The binder covered a surface of a bacterial universal stress protein where nonpolar and aromatic side chains from helices, loops and a strand lay among charged residues. The binding effects described here, like the structures behind them, were computed and would need to be confirmed by experiment.

Target sequence: MAEIKSILFPTDFTEASLKVIPYAKYLTEKFGAKLTVLFVVEELSKYANFYVPHSALDNLEQELMEHAQKKLTSFIEEHFEDFPVEPLVRRGEIAEEIAKVAEEKETGLILMATHGRKGLEKILIGSVTERVIKIAPCPVMTINPFRVKK

Starting minibinder, 93 residues: SELQTLIEFLELLKLQDTNGDAKDMIKYQESLLKMKKNGKSKKEIKKYADKYGDDAWEKLMEKKKEAKEKGESEILFERFESLNRLILFYLLN

Modelled complex:
Amino acid sequence: MAEIKSILFPTDFTEASLKVIPYAKYLTEKFGAKLTVLFVVEELSKYANFYVPHSALDNLEQELMEHAQKKLTSFIEEHFEDFPVEPLVRRGEIAEEIAKVAEEKETGLILMATHGRKGLEKILIGSVTERVIKIAPCPVMTINPFRVKK
Amino acid sequence: SELQTLIEFLELLKLQDTNGDAKDMIKYQESLLKMKKNGKSKKEIKKYADKYGDDAWEKLMEKKKEAKEKGESEILFERFESLNRLILFYLLN
């Protein structure tokens, strides 16, 4: 029987992502687990085949990482007041980095929204969530932010 | 500047979209970056993204599905998806 001692919540700071928060808090408390809130900054190396000055790439990546750290801090202060969480910012391919973090943390459950604000009328799984489901080392619970009650 | 770098990335991806499969996403992303360049506020940019973003995304996904069904590469679509998330993060956060 798999025991859930840690839960991973990858967020993109969207309204859809906010709808996951009540479930993340509830399940973390029910399992007596540790909650990690993760943001992944997309790695710019995917664009290495295009001409862009290397210094411009380094500056953009550094600004985005600094911005992400500040944003995650304020996000946690706003939405997880008095609820202990581990903040985490990573850089990489989003789905692969989520799976890597889940392995590193021995995550027992990943919680994700299915899609952004619209386009979920047919319960369509977004490309990031679809990939995480396929490669994750643990169960993934998906939440349709526009069909859940509360 | 970081804005100019994003504009240049989009221009390079446009050159790769030889079939026009990403034309609506390109137009949407160009509008977002132009609004920032012209000094539009975060609130104004978010209002535009809320109004037009889902349509642009859905059209890109429809073309991606068609390419998958034909056994064609999905890599260009993935690059536009990544750039869309990056642009929105930069402009709205």

On binder helix 4, F89 lay against target F13, F39, L64 and A68, with binder L86 and Y90 also touching L64, while binder S82 and R85 engaged target E42. Helix 1 covered target residues from Y47 to E63, and helix 3 touched target K118. Each mutant was made from, and compared with, the best design so far, initially the starting design.

Following E81->R/N93->A, the binder was predicted to bind more weakly. Binder E81, on helix 4, had no stable contact, but N93 in the terminal loop had formed a backbone hydrogen bond with target H67 and rested against K71. The mutant could not be placed reliably on the target, and the effects of the two replacements could not be separated.

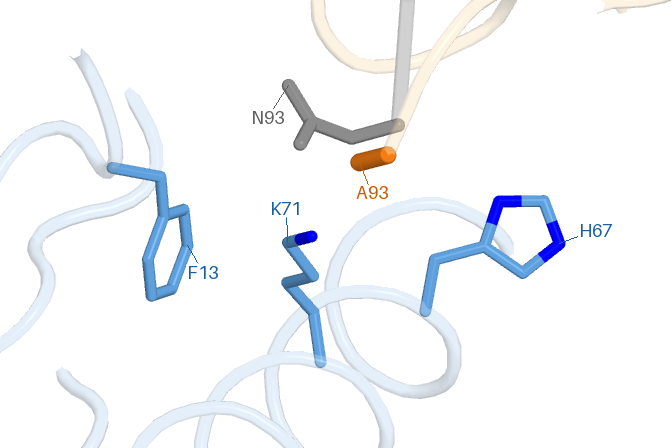
Binder N93->A with target F13, H67 and K71, showing the old side chain in gray, the new one in orange and target residues in blue. Only one of the repeated predictions is pictured each time, with dashes for its possible hydrogen bonds; only those that persist from model to model count as bonds in the text.

The R85->S mutant looked like a step backward in predicted binding. Binder R85 had formed a salt bridge with target E42, and no dependable binding mode emerged with serine. A short, neutral side chain probably could not stand in for that charge pair.

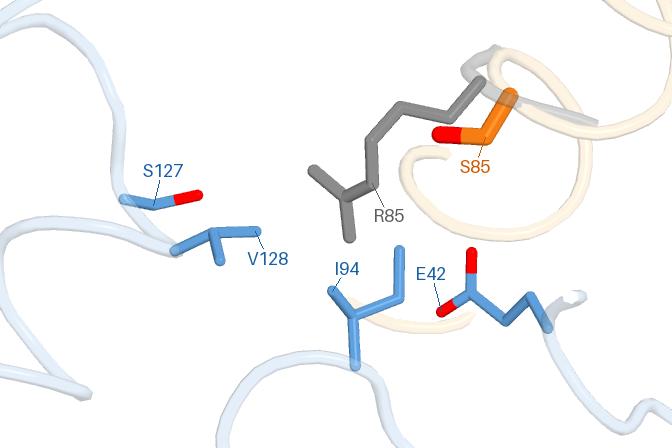
Binder R85->S with target E42, I94, S127 and V128.

For L6->E/R85->A, the computed binding outlook was strongly negative. Alanine removed the charge that had paired with target E42, while glutamate added one on helix 1, where binder L6 had grazed the nonpolar target L60. Either could have contributed, and the mutant's position on the target was uncertain.

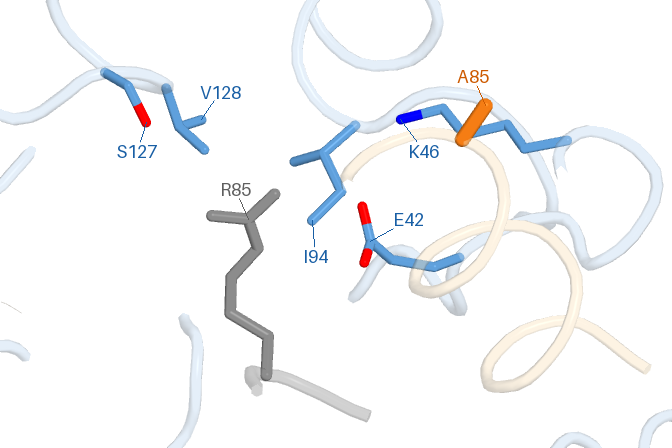
Binder R85->A, laid onto the earlier design's pose, with target E42, K46, I94, S127 and V128.

With F89->T, predicted affinity fell. The ring of binder F89 had occupied the patch formed by target F13, F39, L64 and A68. The smaller, more polar threonine presumably could not cover it, although no reliable complex was obtained to show this.

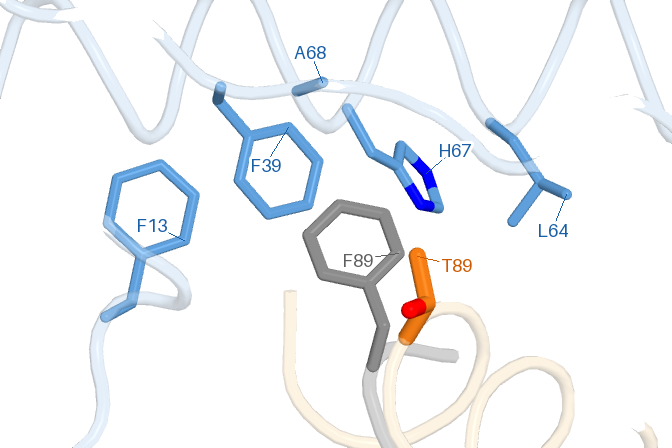
Binder F89->T with target F13, F39, L64, H67 and A68.

The modelled effect of S82->Y/L83->H on binding was negative. Binder S82 had hydrogen-bonded to target E42, whereas binder L83 had no persistent partner. The new rings may have crowded this part of helix 4, but the mutant's placement was unresolved and neither replacement was isolated.

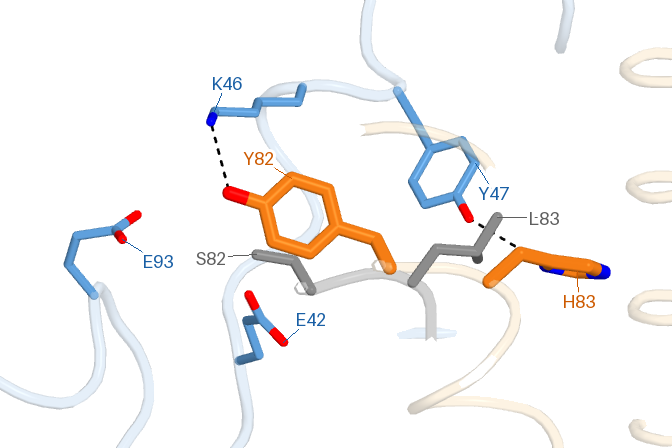
Binder S82->Y/L83->H with target E42, K46, Y47 and E93.

Following R85->I, the binder was expected to bind much more weakly. Isoleucine had no charge to offer target E42, and the mutant had no well-defined position on the target. Every mutant lacking binder R85 had now lost ground, which pointed to the salt bridge as an anchor, though the contacts did not explain why isoleucine cost more than serine.

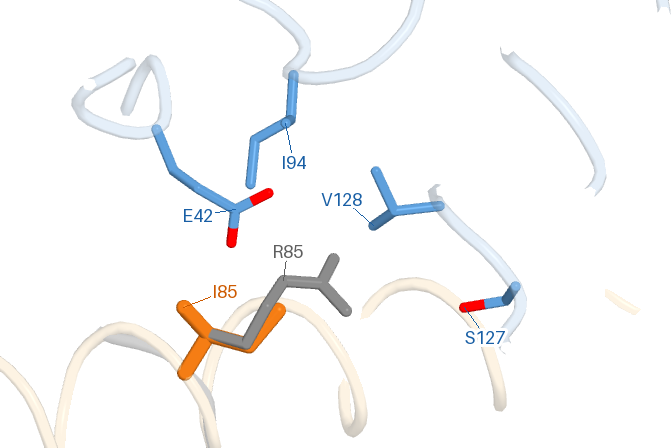
Binder R85->I, laid onto the earlier design's pose, with target E42, I94, S127 and V128.

The S82->H mutant looked like a setback for computed binding. Histidine replaced the small hydroxyl side chain that had bonded to target E42, and again no trustworthy arrangement emerged. Together with S82->Y/L83->H, this suggested that binder position 82 had little room for a ring.

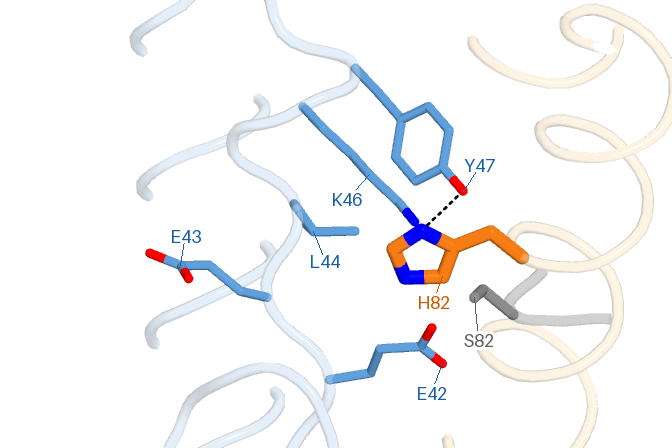
Binder S82->H with target E42, E43, L44, K46 and Y47.

For F9->I, the predicted binding outlook was strongly positive. On helix 1, binder F9 had lain against target Y47, V52 and L57. Isoleucine retained only the contact with L57, but binder L6 now settled against target L60. The smaller nonpolar side chain may have let the helix seat more closely, outweighing the contacts lost with the ring. This mutant became the best design so far.

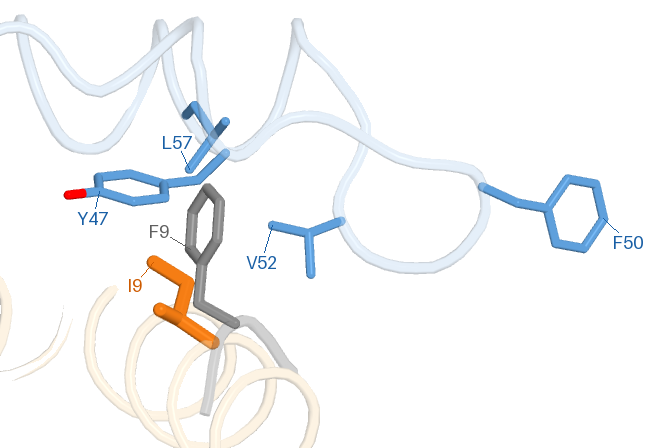
Binder F9->I with target Y47, F50, V52 and L57.

With F89->I, modelled affinity fell sharply. Binder F89 had spanned target F13, F39, L64, H67 and A68, whereas isoleucine reached only target D12 and F39. The binder shifted, and although its Y90 gained a contact with target H67, the hydrogen bonds from binder S82 to target Y47 and from binder N93 to target H67 were lost. Nonpolar character alone appeared insufficient at a site that had accommodated a broad, flat ring.

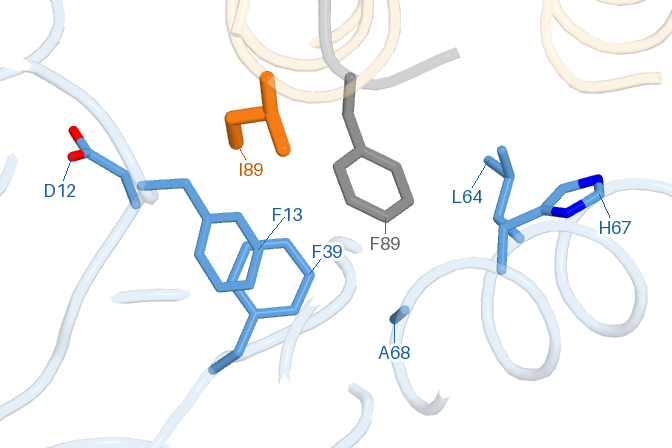
Binder F89->I with target D12, F13, F39, L64, H67 and A68.

The computed effect of A49->E on binding was positive. Binder A49, on helix 3, had made no lasting contact, while the longer, acidic glutamate formed a salt bridge with R117 in a target loop. This added charge pair probably accounted for the gain. E49 was carried forward with I9 in the best design so far.

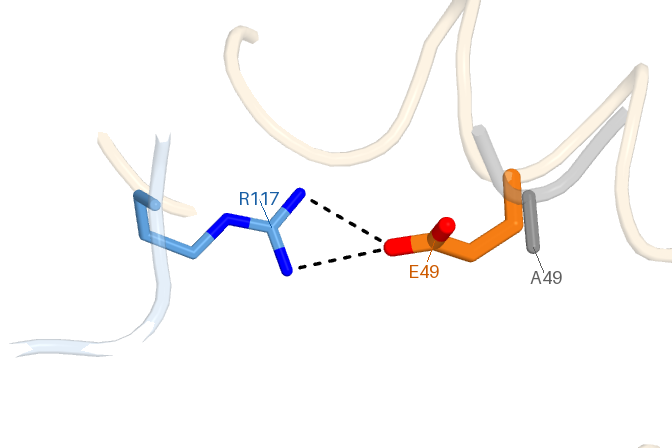
Binder A49->E with target R117.

Following D54->E/R79->E, the binder was predicted to bind about as strongly as before. On helix 3, binder D54 had by now formed a salt bridge with target R117, and E54 instead leaned on target K118. On helix 4, binder E79 preserved both the packing and the backbone hydrogen bond that R79 had made with target Y47, suggesting that neither required a positive charge. The pair was not retained.

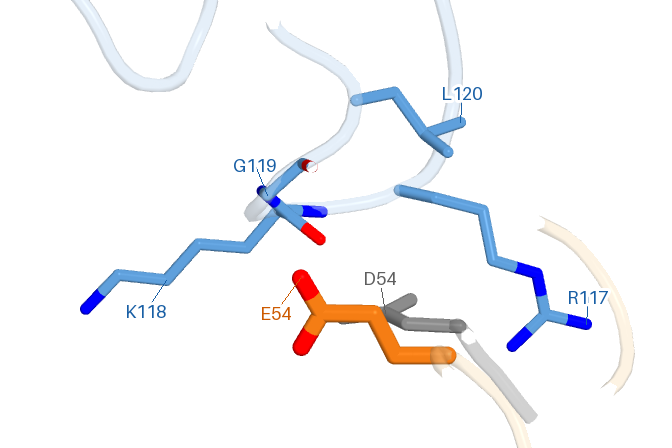
Binder D54->E with target R117, K118, G119 and L120.

The E2->P/R79->L mutant looked like a step backward in modelled binding. Near the start of helix 1, proline removed a negative charge close to target E63, but also gave up the contact of binder E2 with target L60. Binder L79 touched target Y47, A48 and Y51 without the former backbone hydrogen bond to Y47. The binder also moved: its I9 traded target Y47 for L44 and V52, and its L12 traded target Y47 and N49 for V52. This displacement may have been costly, but it could not be assigned to either replacement alone.

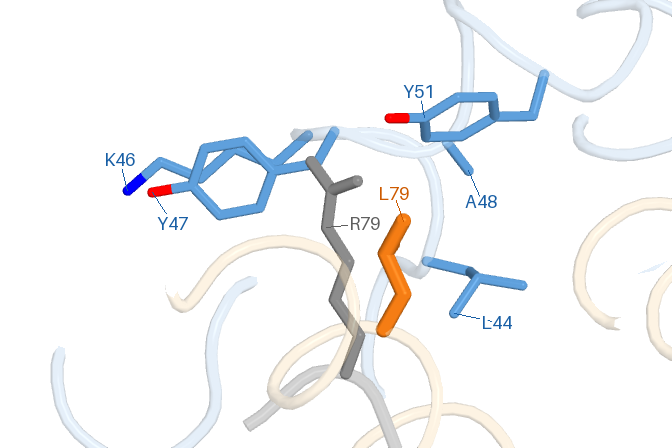
Binder R79->L with target L44, K46, Y47, A48 and Y51.

For F89->W, the expected binding outlook was strongly negative. Tryptophan kept all the partners of binder F89 and also reached target K71, while binder N93 lost its own packing against K71. These contacts did not readily explain so large a decline, though the bigger ring may have fitted the patch with strain.

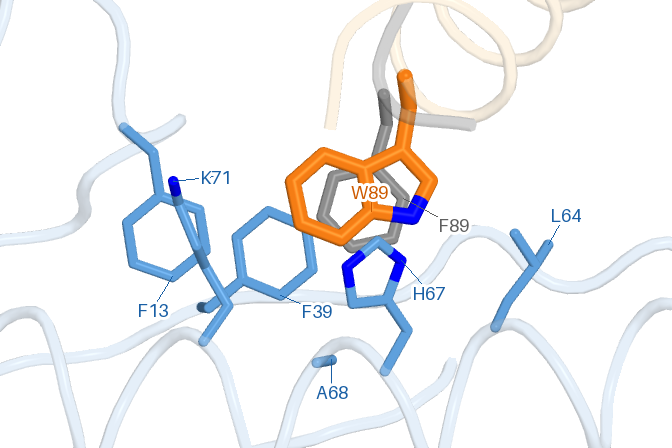
Binder F89->W with target F13, F39, L64, H67, A68 and K71.

With I9->E, computed affinity fell. Binder I9 had been resting against target Y47 and L57, and glutamate exchanged those contacts for a hydrogen bond to target N49. Binder L12 and L13 lost their packing against target Y47, and binder R79 lost its backbone hydrogen bond to the same residue. New contacts from binder L12, S82 and Y90 to target Y51, E42 and L64, respectively, apparently did not compensate. A charged side chain seemed poorly suited to this largely nonpolar site.

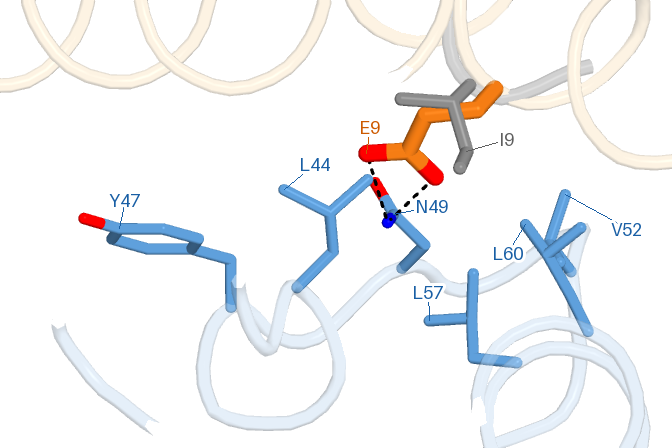
Binder I9->E with target L44, Y47, N49, V52, L57 and L60.

The predicted effect of L12->S on binding was positive. Binder L12, on helix 1, had lain against target Y47 and N49, whereas serine formed a hydrogen bond with N49. A small polar side chain may have suited this target loop better than a bulky nonpolar one. S12 joined I9 and E49 in the best design so far.

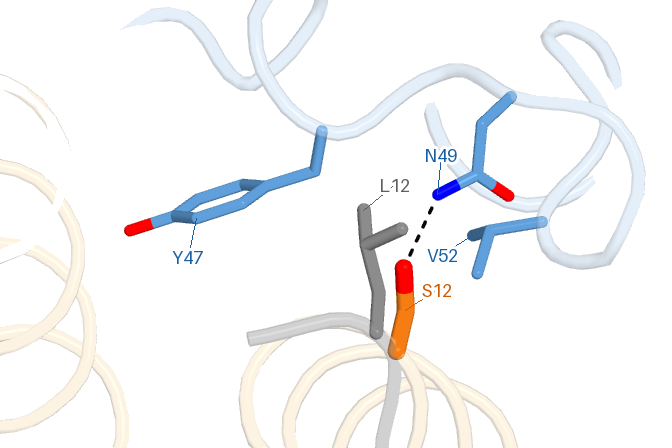
Binder L12->S with target Y47, N49 and V52.

Following S12->G, modelled binding was about as strong as before. Glycine lost the hydrogen bond and only brushed target N49, and binder R79 no longer packed against target Y47. The absence of a clear penalty suggested that the earlier gain at position 12 owed more to removing the bulk of leucine than to the hydrogen bond. Serine was kept.

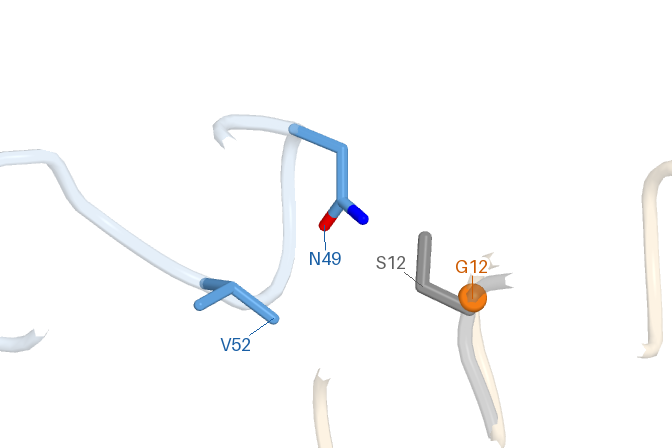
Binder S12->G with target N49 and V52.

The R79->K mutant looked like neither a gain nor a loss in predicted binding. Like arginine, lysine lay against target K46 and Y47 and kept the backbone hydrogen bond to Y47, and it added a hydrogen bond to the backbone of K46. The two long, basic side chains appeared interchangeable here, and binder R79 was retained.

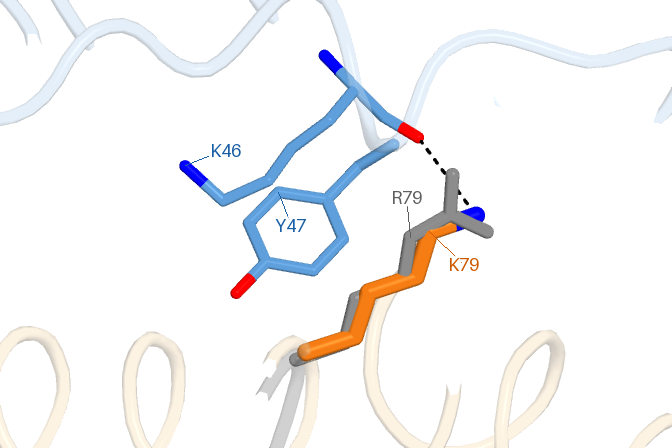
Binder R79->K with target K46 and Y47.

For D54->P/L86->T, the computed binding outlook was positive. Binder D54 had formed a salt bridge with target R117 and a hydrogen bond to the backbone of G119, whereas proline only skimmed target K118 and L120. Binder L86 had packed against target L44 and L64, and threonine made only light contact with these and E42. Elsewhere, binder E58 gained a salt bridge with target K122, and binder Y90 came to rest on target L64. Because both replaced positions lost direct interactions, the benefit may have come from these neighbours, and neither replacement could be credited alone. Both were carried forward.

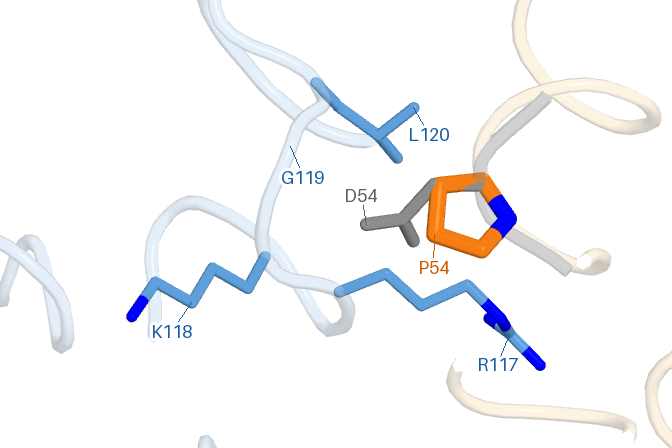
Binder D54->P with target R117, K118, G119 and L120.

The best design overall carried F9->I/L12->S/A49->E/D54->P/L86->T. It was predicted to bind far better than the starting design, and its interface was modelled with confidence.

Final sequence: SELQTLIEILESLKLQDTNGDAKDMIKYQESLLKMKKNGKSKKEIKKYEDKYGPDAWEKLMEKKKEAKEKGESEILFERFESLNRTILFYLLN

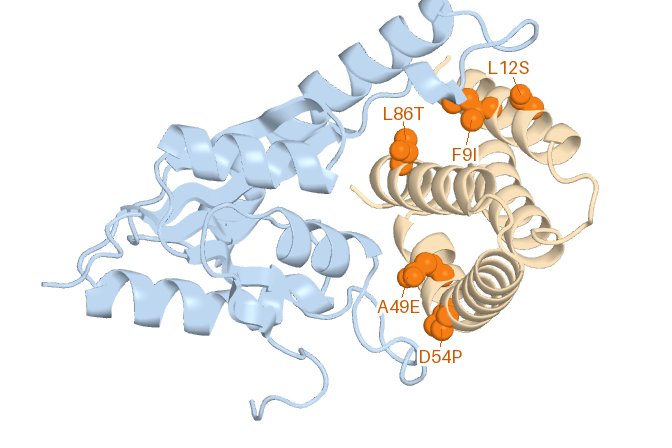
The whole final complex, with the target in pale blue, the binder in pale orange and the side chains that differ from the starting design as orange spheres.

Taken together, the predictions favored a binder anchored through helix 4, with phenylalanine at position 89 over target F13, F39, L64, H67 and A68, arginine at 85 paired with target E42, and a small serine at 82 hydrogen-bonded to target E42, K46 and Y47. On helix 1, they favored a medium-sized nonpolar side chain at position 9, against target Y47 and L57, and a small residue at 12, beside target N49. On helix 3, they favored glutamate at 49 opposite target R117, and in the final model binder E58 and E62 paired with target K122 while binder W57 and M61 covered target L120 and I123. Binder P54 and T86 were supported only as a pair, and position 79 tolerated change in the mutants that kept its backbone hydrogen bond to target Y47. The predictions argued against removing the positive charge at binder position 85, placing a ring at 82, using phenylalanine or glutamate at 9, and exchanging F89 for either a smaller side chain or the larger tryptophan.